Nanobody variants against a Propionibacteriales antibiotic biosynthesis monooxygenase

The target was an antibiotic biosynthesis monooxygenase from Propionibacteriales, or possibly one domain of it. The site was a largely helical surface bordered by strands and loops. All structures and effects described here are predictions, and none rests on a binding measurement.

Target sequence: MFVQVVRGVVADPAATFARLDDWLERLAPGAAGWLGTTAGVTADGELVSFVRFASAADARRSSDRVEQGLWWAGSVLLFTGDVVFDNYDDVELVGDGGADGAGTVEVLLGRTRRGRSAQELGARLAALTADPATGAIGGLLGHHDDGQFTHALWFCRSVSARAEPVLDPRSLRAGRLVGVDVRVLRLQSLWFGSPERAGRPA

Starting nanobody (VHH): EVQLVESGGGLVQAGGSLRLFCAASGFTISDNVMAWLRQAPGKRREWVALINKQGQTEYADSVKDRFTISRDNAKNTVSLQMNSLKPEDTAIYFCARIDETRKPLWGQGTQVTVSS

Predicted structure:
């Protein structure tokens, strides 16, 4: 499975979600291998989007469509600064990876320390959600050979808002598993798209 | 250094023509999605023309049949031929790399002014 993570500050989250609605209605029916998209905005206006494909080849094929390029050309103008892309070929799912029914999303991103493996990171992250009362309903972990990673968890909307994130980097740093630059993001405004929802009227 | 530099802008009378050029350094334009955008006074920046990696082109409705985007892979340049210019085409024109697998890159822009 392939995941593209797109991040950047947007001035107008509603306009950004309208662009995603347009993609879902017009382009998603032709996006072979697309498995779904989860997106949200932090309190300080950073969009984070997780675009899932069955393979990197499917993602490349979608990216090479003229209509995809047109859609992106209009959408890139909504960002007020830099846009960051992190692409992962090596992805592990929590549950089926879908986010339908989620009320909150937590994102952990950074780099493992040298000599630490994706398997060690995955096992440690899984331990953070071992208690079912945590309410994690899905997620993903993308990892590069150079140790760069992104982990996202979707929590069901019936779980009360927490003061502290479930993806707490302090225990991971204490175990010397991740670098000091690890960030936790909490997405407050959420958008979801899936092949089951593609082509439906708004 | 990765850079885009626009040239060829200027003052032209309505009905006239201009050709804009965009020189890329630090990357290969044929490996990327390249575009022209414009920003008229008091308006938001808008998309004008696009050429993808396969050489397929698309245009905004307002410029279709009047403007032509092309690239010269040997010179590593993108150009915009603008014919039948109208006062509404008055804007700063920007060359951009907008491939969604890479960080967007913009030039500084070149001014086009179309007088009636």

Residues are numbered sequentially along each chain, without an antibody numbering scheme. The site ran from target S63 to L77 and also took in Q4, D82, V83, F85 and N87. In the starting model, the binder's CDR2 lay by target D64, V66 and L70, its CDR3 by Q68, W72 and V76, and its framework against L77. A script chose the edits, which are all in the binder. Each variant was built on and compared with the best design so far, called the template.

E100→P, in CDR3, was predicted to make the binder less potent at binding the target. The glutamate had hydrogen-bonded to target Q68 and rested against S63, W72 and F85. Proline cannot make that bond and constrains the backbone, but the variant could not be placed reliably, so the cause remained uncertain.

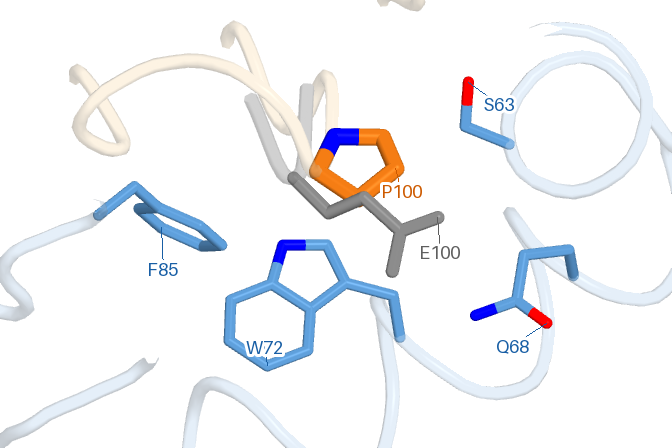
E100→P near target S63, Q68, W72 and F85, with the old side chain gray, the new one orange and target residues blue. Dashes in these pictures mark polar contacts in a single prediction; the text follows the consensus of the predictions, so the two can differ.

The sequence containing N52→H, in CDR2, was modelled as binding about as tightly as the template. Asparagine had only grazed target D64 and V66, whereas the histidine ring settled against V66. Binder W47 and L50 lost touch with target A73 and G69, respectively, perhaps cancelling any gain. The template was unchanged.

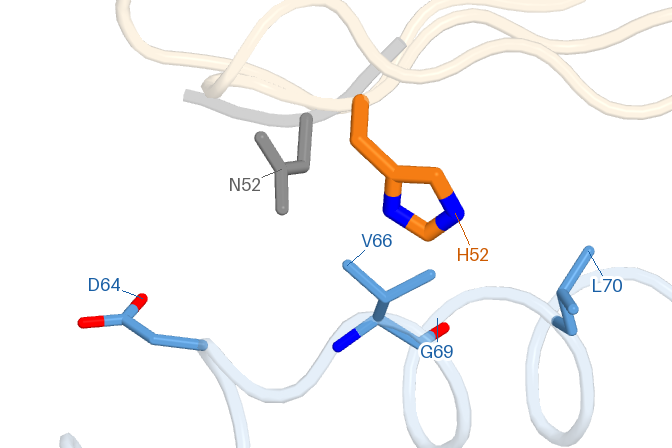
N52→H with target D64, V66, G69 and L70.

E100→D was predicted to be highly beneficial for binding, and this variant became the template. Aspartate kept the hydrogen bond to target Q68 and the contact with W72, and added hydrogen bonds to S63 and, through the backbone, to Q4. Contact with F85 went, as did that between binder W47 and target A73. Being one carbon shorter, the side chain probably held its carboxylate at a better distance from the polar groups.

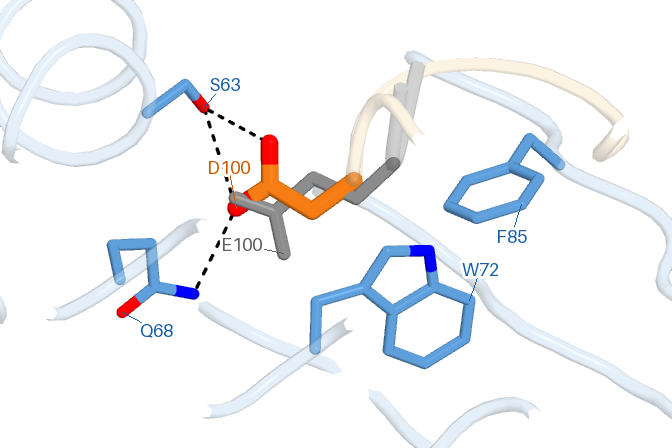
E100→D with target S63, Q68, W72 and F85.

I98→F with D99→W, both in CDR3, made the binder much less potent in the prediction. I98 had touched target A73, and D99 had made a backbone hydrogen bond to W72. The variant had no dependable placement. Adjacent aromatic rings may have been too bulky against the helix, though neither edit could be singled out.

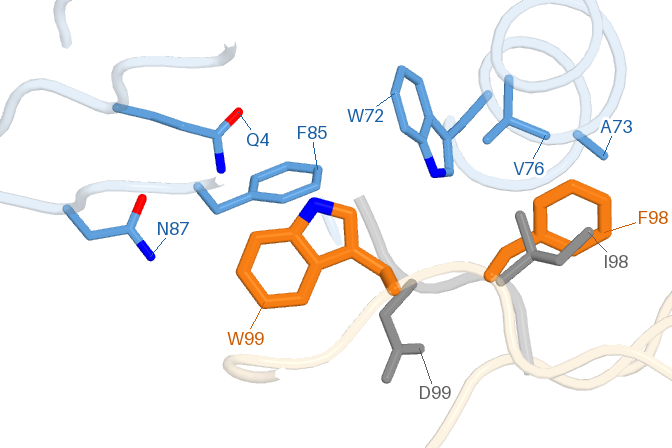
I98→F and D99→W laid onto the template's pose, with target Q4, W72, A73, V76, F85 and N87.

The sequence containing T101→S and P104→A, also in CDR3, was computed to bind far more loosely. T101 had made a backbone hydrogen bond to target N87, while serine only brushed Q4, F85 and N87. P104 had sat against target V76 and V83, where alanine made no lasting contact. Either loss could have mattered.

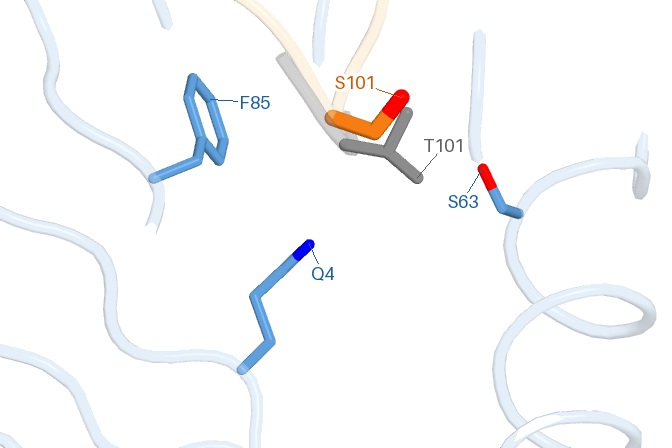
T101→S with target Q4, S63 and F85.

Applied together, Q54→R in CDR2 and I98→F were predicted to be strongly detrimental to binding. Q54 had leaned on target D64, but arginine found no stable partner despite that nearby negative charge. F98 spread from target A73 onto W72 and V76, while binder P104 lost V83. The ring may have displaced the loop, although its effect was not separated from the arginine's.

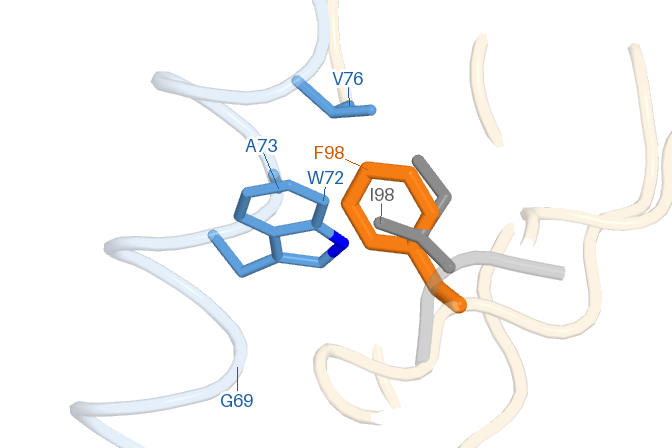
I98→F with target G69, W72, A73 and V76.

P104→V alone was expected to leave the binder much less potent. Proline's contacts with target V76 and V83 gave way to a complex that could not be modelled with confidence. Since valine is also hydrophobic and similar in size, proline's ring probably mattered for shaping CDR3.

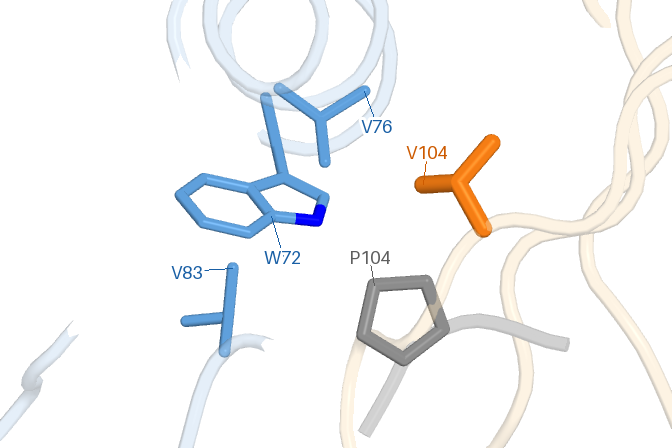
P104→V with target W72, V76 and V83.

The sequence containing N52→H and T101→G was predicted to bind more tightly, and both edits were carried forward. Histidine kept the hydrogen bond that N52 made to the backbone of target D64 in this template, and added close contact with D64 and V66. Glycine preserved the backbone bond to target N87, though binder D100 lost its bond to Q4. N52→H had been neutral earlier, which hinted at a role for glycine, but that was on a different template.

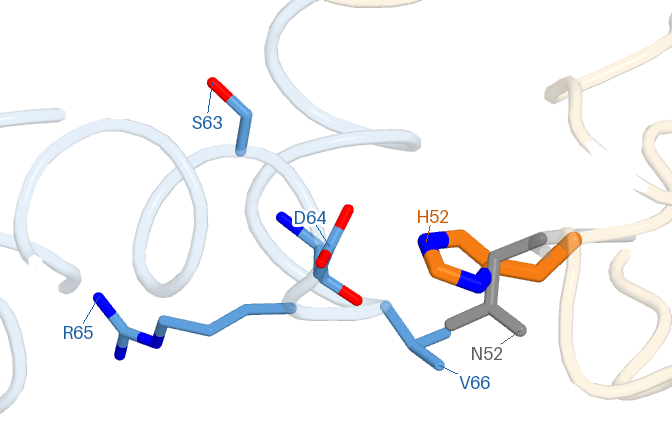
N52→H with target S63, D64, R65 and V66.

D99→E was predicted to be detrimental to binding. In this template D99 made only glancing contact with target W72. The longer glutamate brought its negative charge near target D64, and repulsion may have outweighed a new contact between binder I98 and target V76.

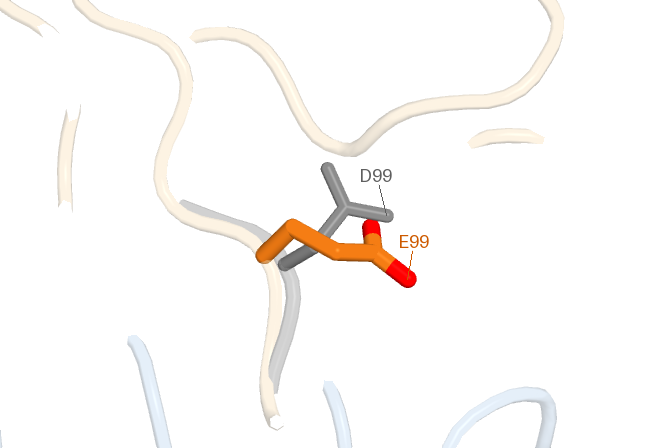
D99→E, with no target residue close enough to be drawn.

H52→N with D100→S made the binder far less potent by the computed comparison. Back as asparagine, position 52 lost its hydrogen bond to target D64 and only skimmed D64, R65 and V66. Serine stayed against target W72 but lacked aspartate's bonds to S63 and Q68. Both loops thus lost polar contacts, and their shares in the decline were unknown.

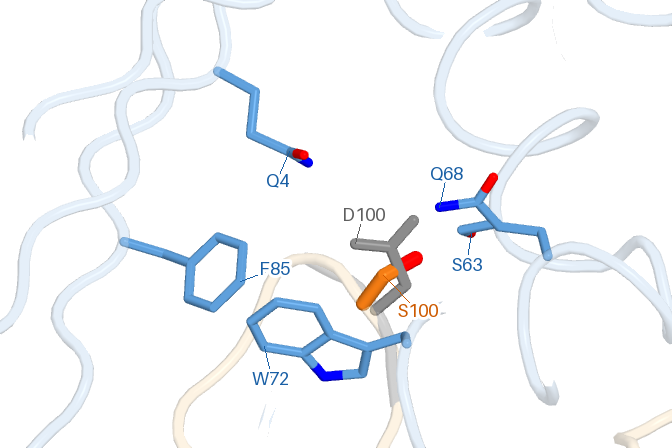
D100→S with target Q4, S63, Q68, W72 and F85.

The sequence containing G101→V was modelled as binding more loosely. The backbone bond to target N87 survived, and binder D100 even regained its bond to Q4, so the contacts did not explain the result. A side chain branched next to the backbone, as in valine or the original threonine, may have suited the loop less well.

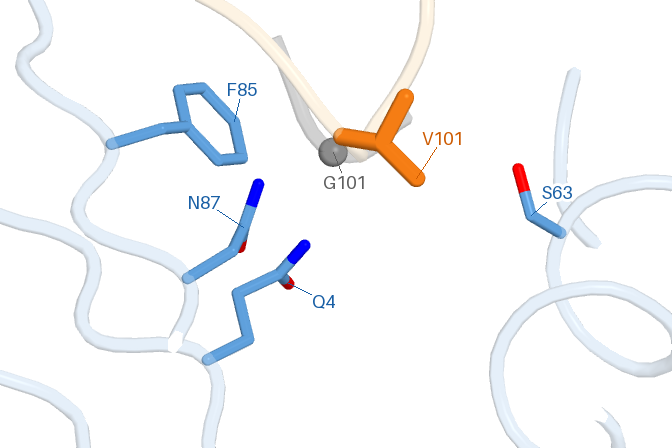
G101→V with target Q4, S63, F85 and N87.

Q56→D in CDR2, combined with D100→S, was predicted to be very detrimental to binding. Position 56 touched target V66 before and after. This time serine hydrogen-bonded to target Q68, made a backbone bond to S63 and stayed against W72, so little contact was visibly lost. Removing the charge at 100, or placing one beside hydrophobic V66, might have been responsible.

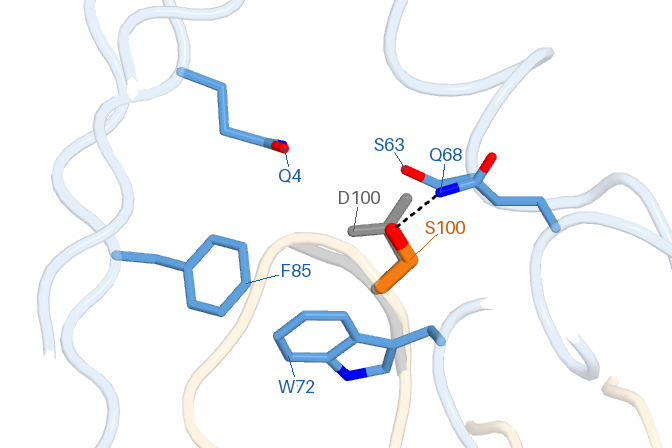
D100→S with target Q4, S63, Q68, W72 and F85.

D100→L was expected to render the binder much less potent. Leucine lay against target Q68, W72 and F85, but its side chain could not replace aspartate's hydrogen bonds to S63 and Q68. This single edit suggested that, despite the aromatic neighbours, the position depended on polar chemistry.

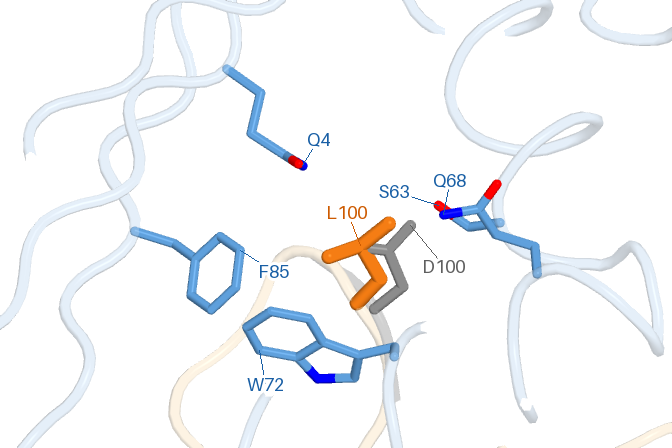
D100→L with target Q4, S63, Q68, W72 and F85.

The sequence containing D100→N and G101→R bound far more loosely in the prediction. Asparagine touched target S63 and W72 and made a backbone bond to Q4, but the hydrogen bonds to S63 and Q68 were gone. Arginine kept the backbone bond to target N87 and touched S63, while bringing positive charge close to target R60. Binder H52 also eased away from target D64. Lost bonds and repulsion were both plausible causes.

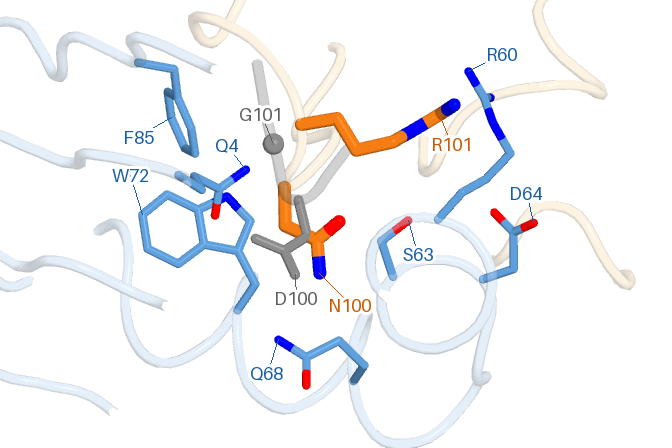
D100→N and G101→R with target Q4, R60, S63, D64, Q68, W72 and F85.

E58→Y in CDR2, together with G101→D, was predicted to be beneficial for binding, and both edits entered the template. E58 had held no consistent contact in the preceding model, whereas tyrosine covered target V66 and L70, a natural surface for an aromatic ring. D101 kept the backbone bond to target N87, and binder D99 regained its backbone bond to W72. The acid may also have suited the vicinity of target R60, though no salt bridge was seen and neither edit was tried alone.

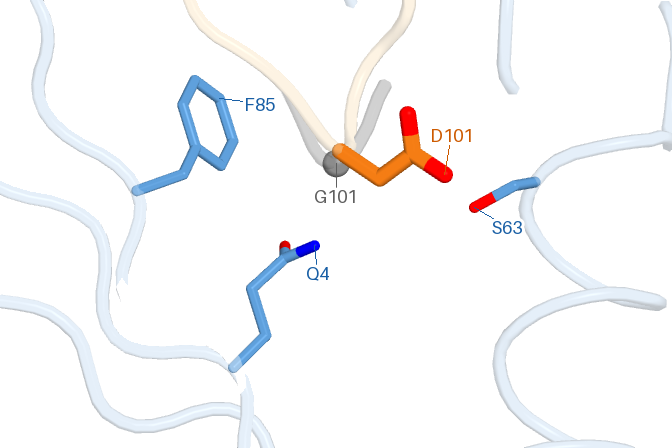
G101→D with target Q4, S63 and F85.

D100→E was computed to make the binder much less potent. Glutamate retained the bonds to target Q4 and Q68 and the contact with W72, but lost S63. Binder D99 also lost its bond to target W72, while binder K103 gained contact with target D82. With charge unchanged, the result again pointed to side-chain length.

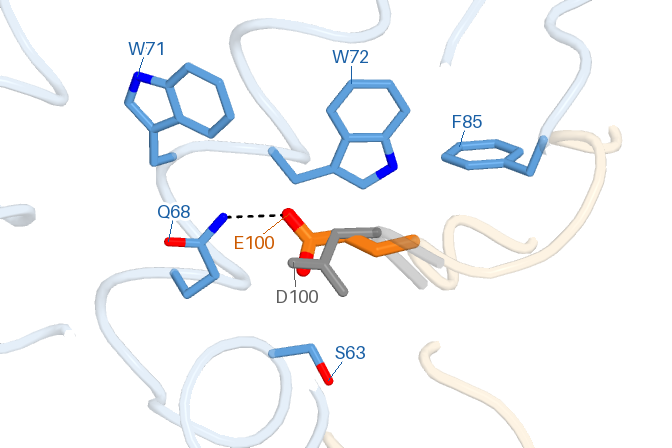
D100→E with target S63, Q68, W71, W72 and F85.

The best design overall carried N52→H, E58→Y, E100→D and T101→D, the last reached by way of glycine. It was predicted to bind far better than the start, and its interface was modelled with confidence.

Final sequence: EVQLVESGGGLVQAGGSLRLFCAASGFTISDNVMAWLRQAPGKRREWVALIHKQGQTYYADSVKDRFTISRDNAKNTVSLQMNSLKPEDTAIYFCARIDDDRKPLWGQGTQVTVSS

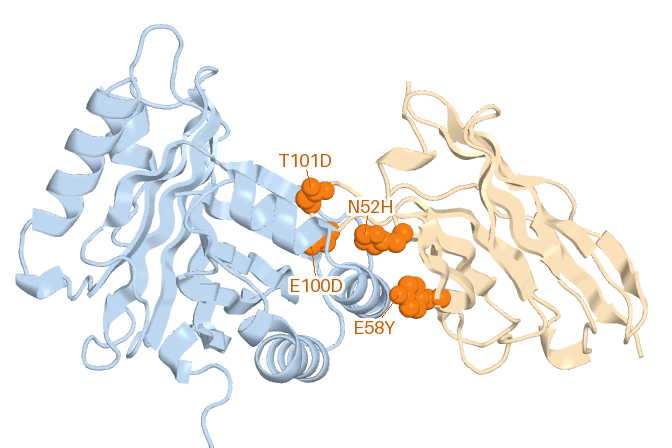
The final complex, with the target pale blue, the binder pale orange and side chains that differ from the start as orange spheres.

Above all, the predictions favored a short acidic side chain at binder position 100, hydrogen-bonding to target S63 and Q68 beside W72. They also favored keeping P104 against target V76 and V83, I98 against A73, and aspartate at 99. Position 101 reached target N87 through the backbone, and the improved designs had glycine or aspartate there. In CDR2 they favored H52 and Y58 over target D64, V66 and L70, although each advanced only alongside another edit. Binder K53, salt-bridged to target D64, and the contacts of L50 with target L70 and of L37 and R45 with L77 persisted but were never tested.

The predictions argued against a longer or hydrophobic residue at 100, glutamate at 99, and valine at 101 or 104. On evidence from paired edits only, they also disfavored serine or asparagine at 100, aromatic bulk at 98 and 99, and arginine at 101 near target R60.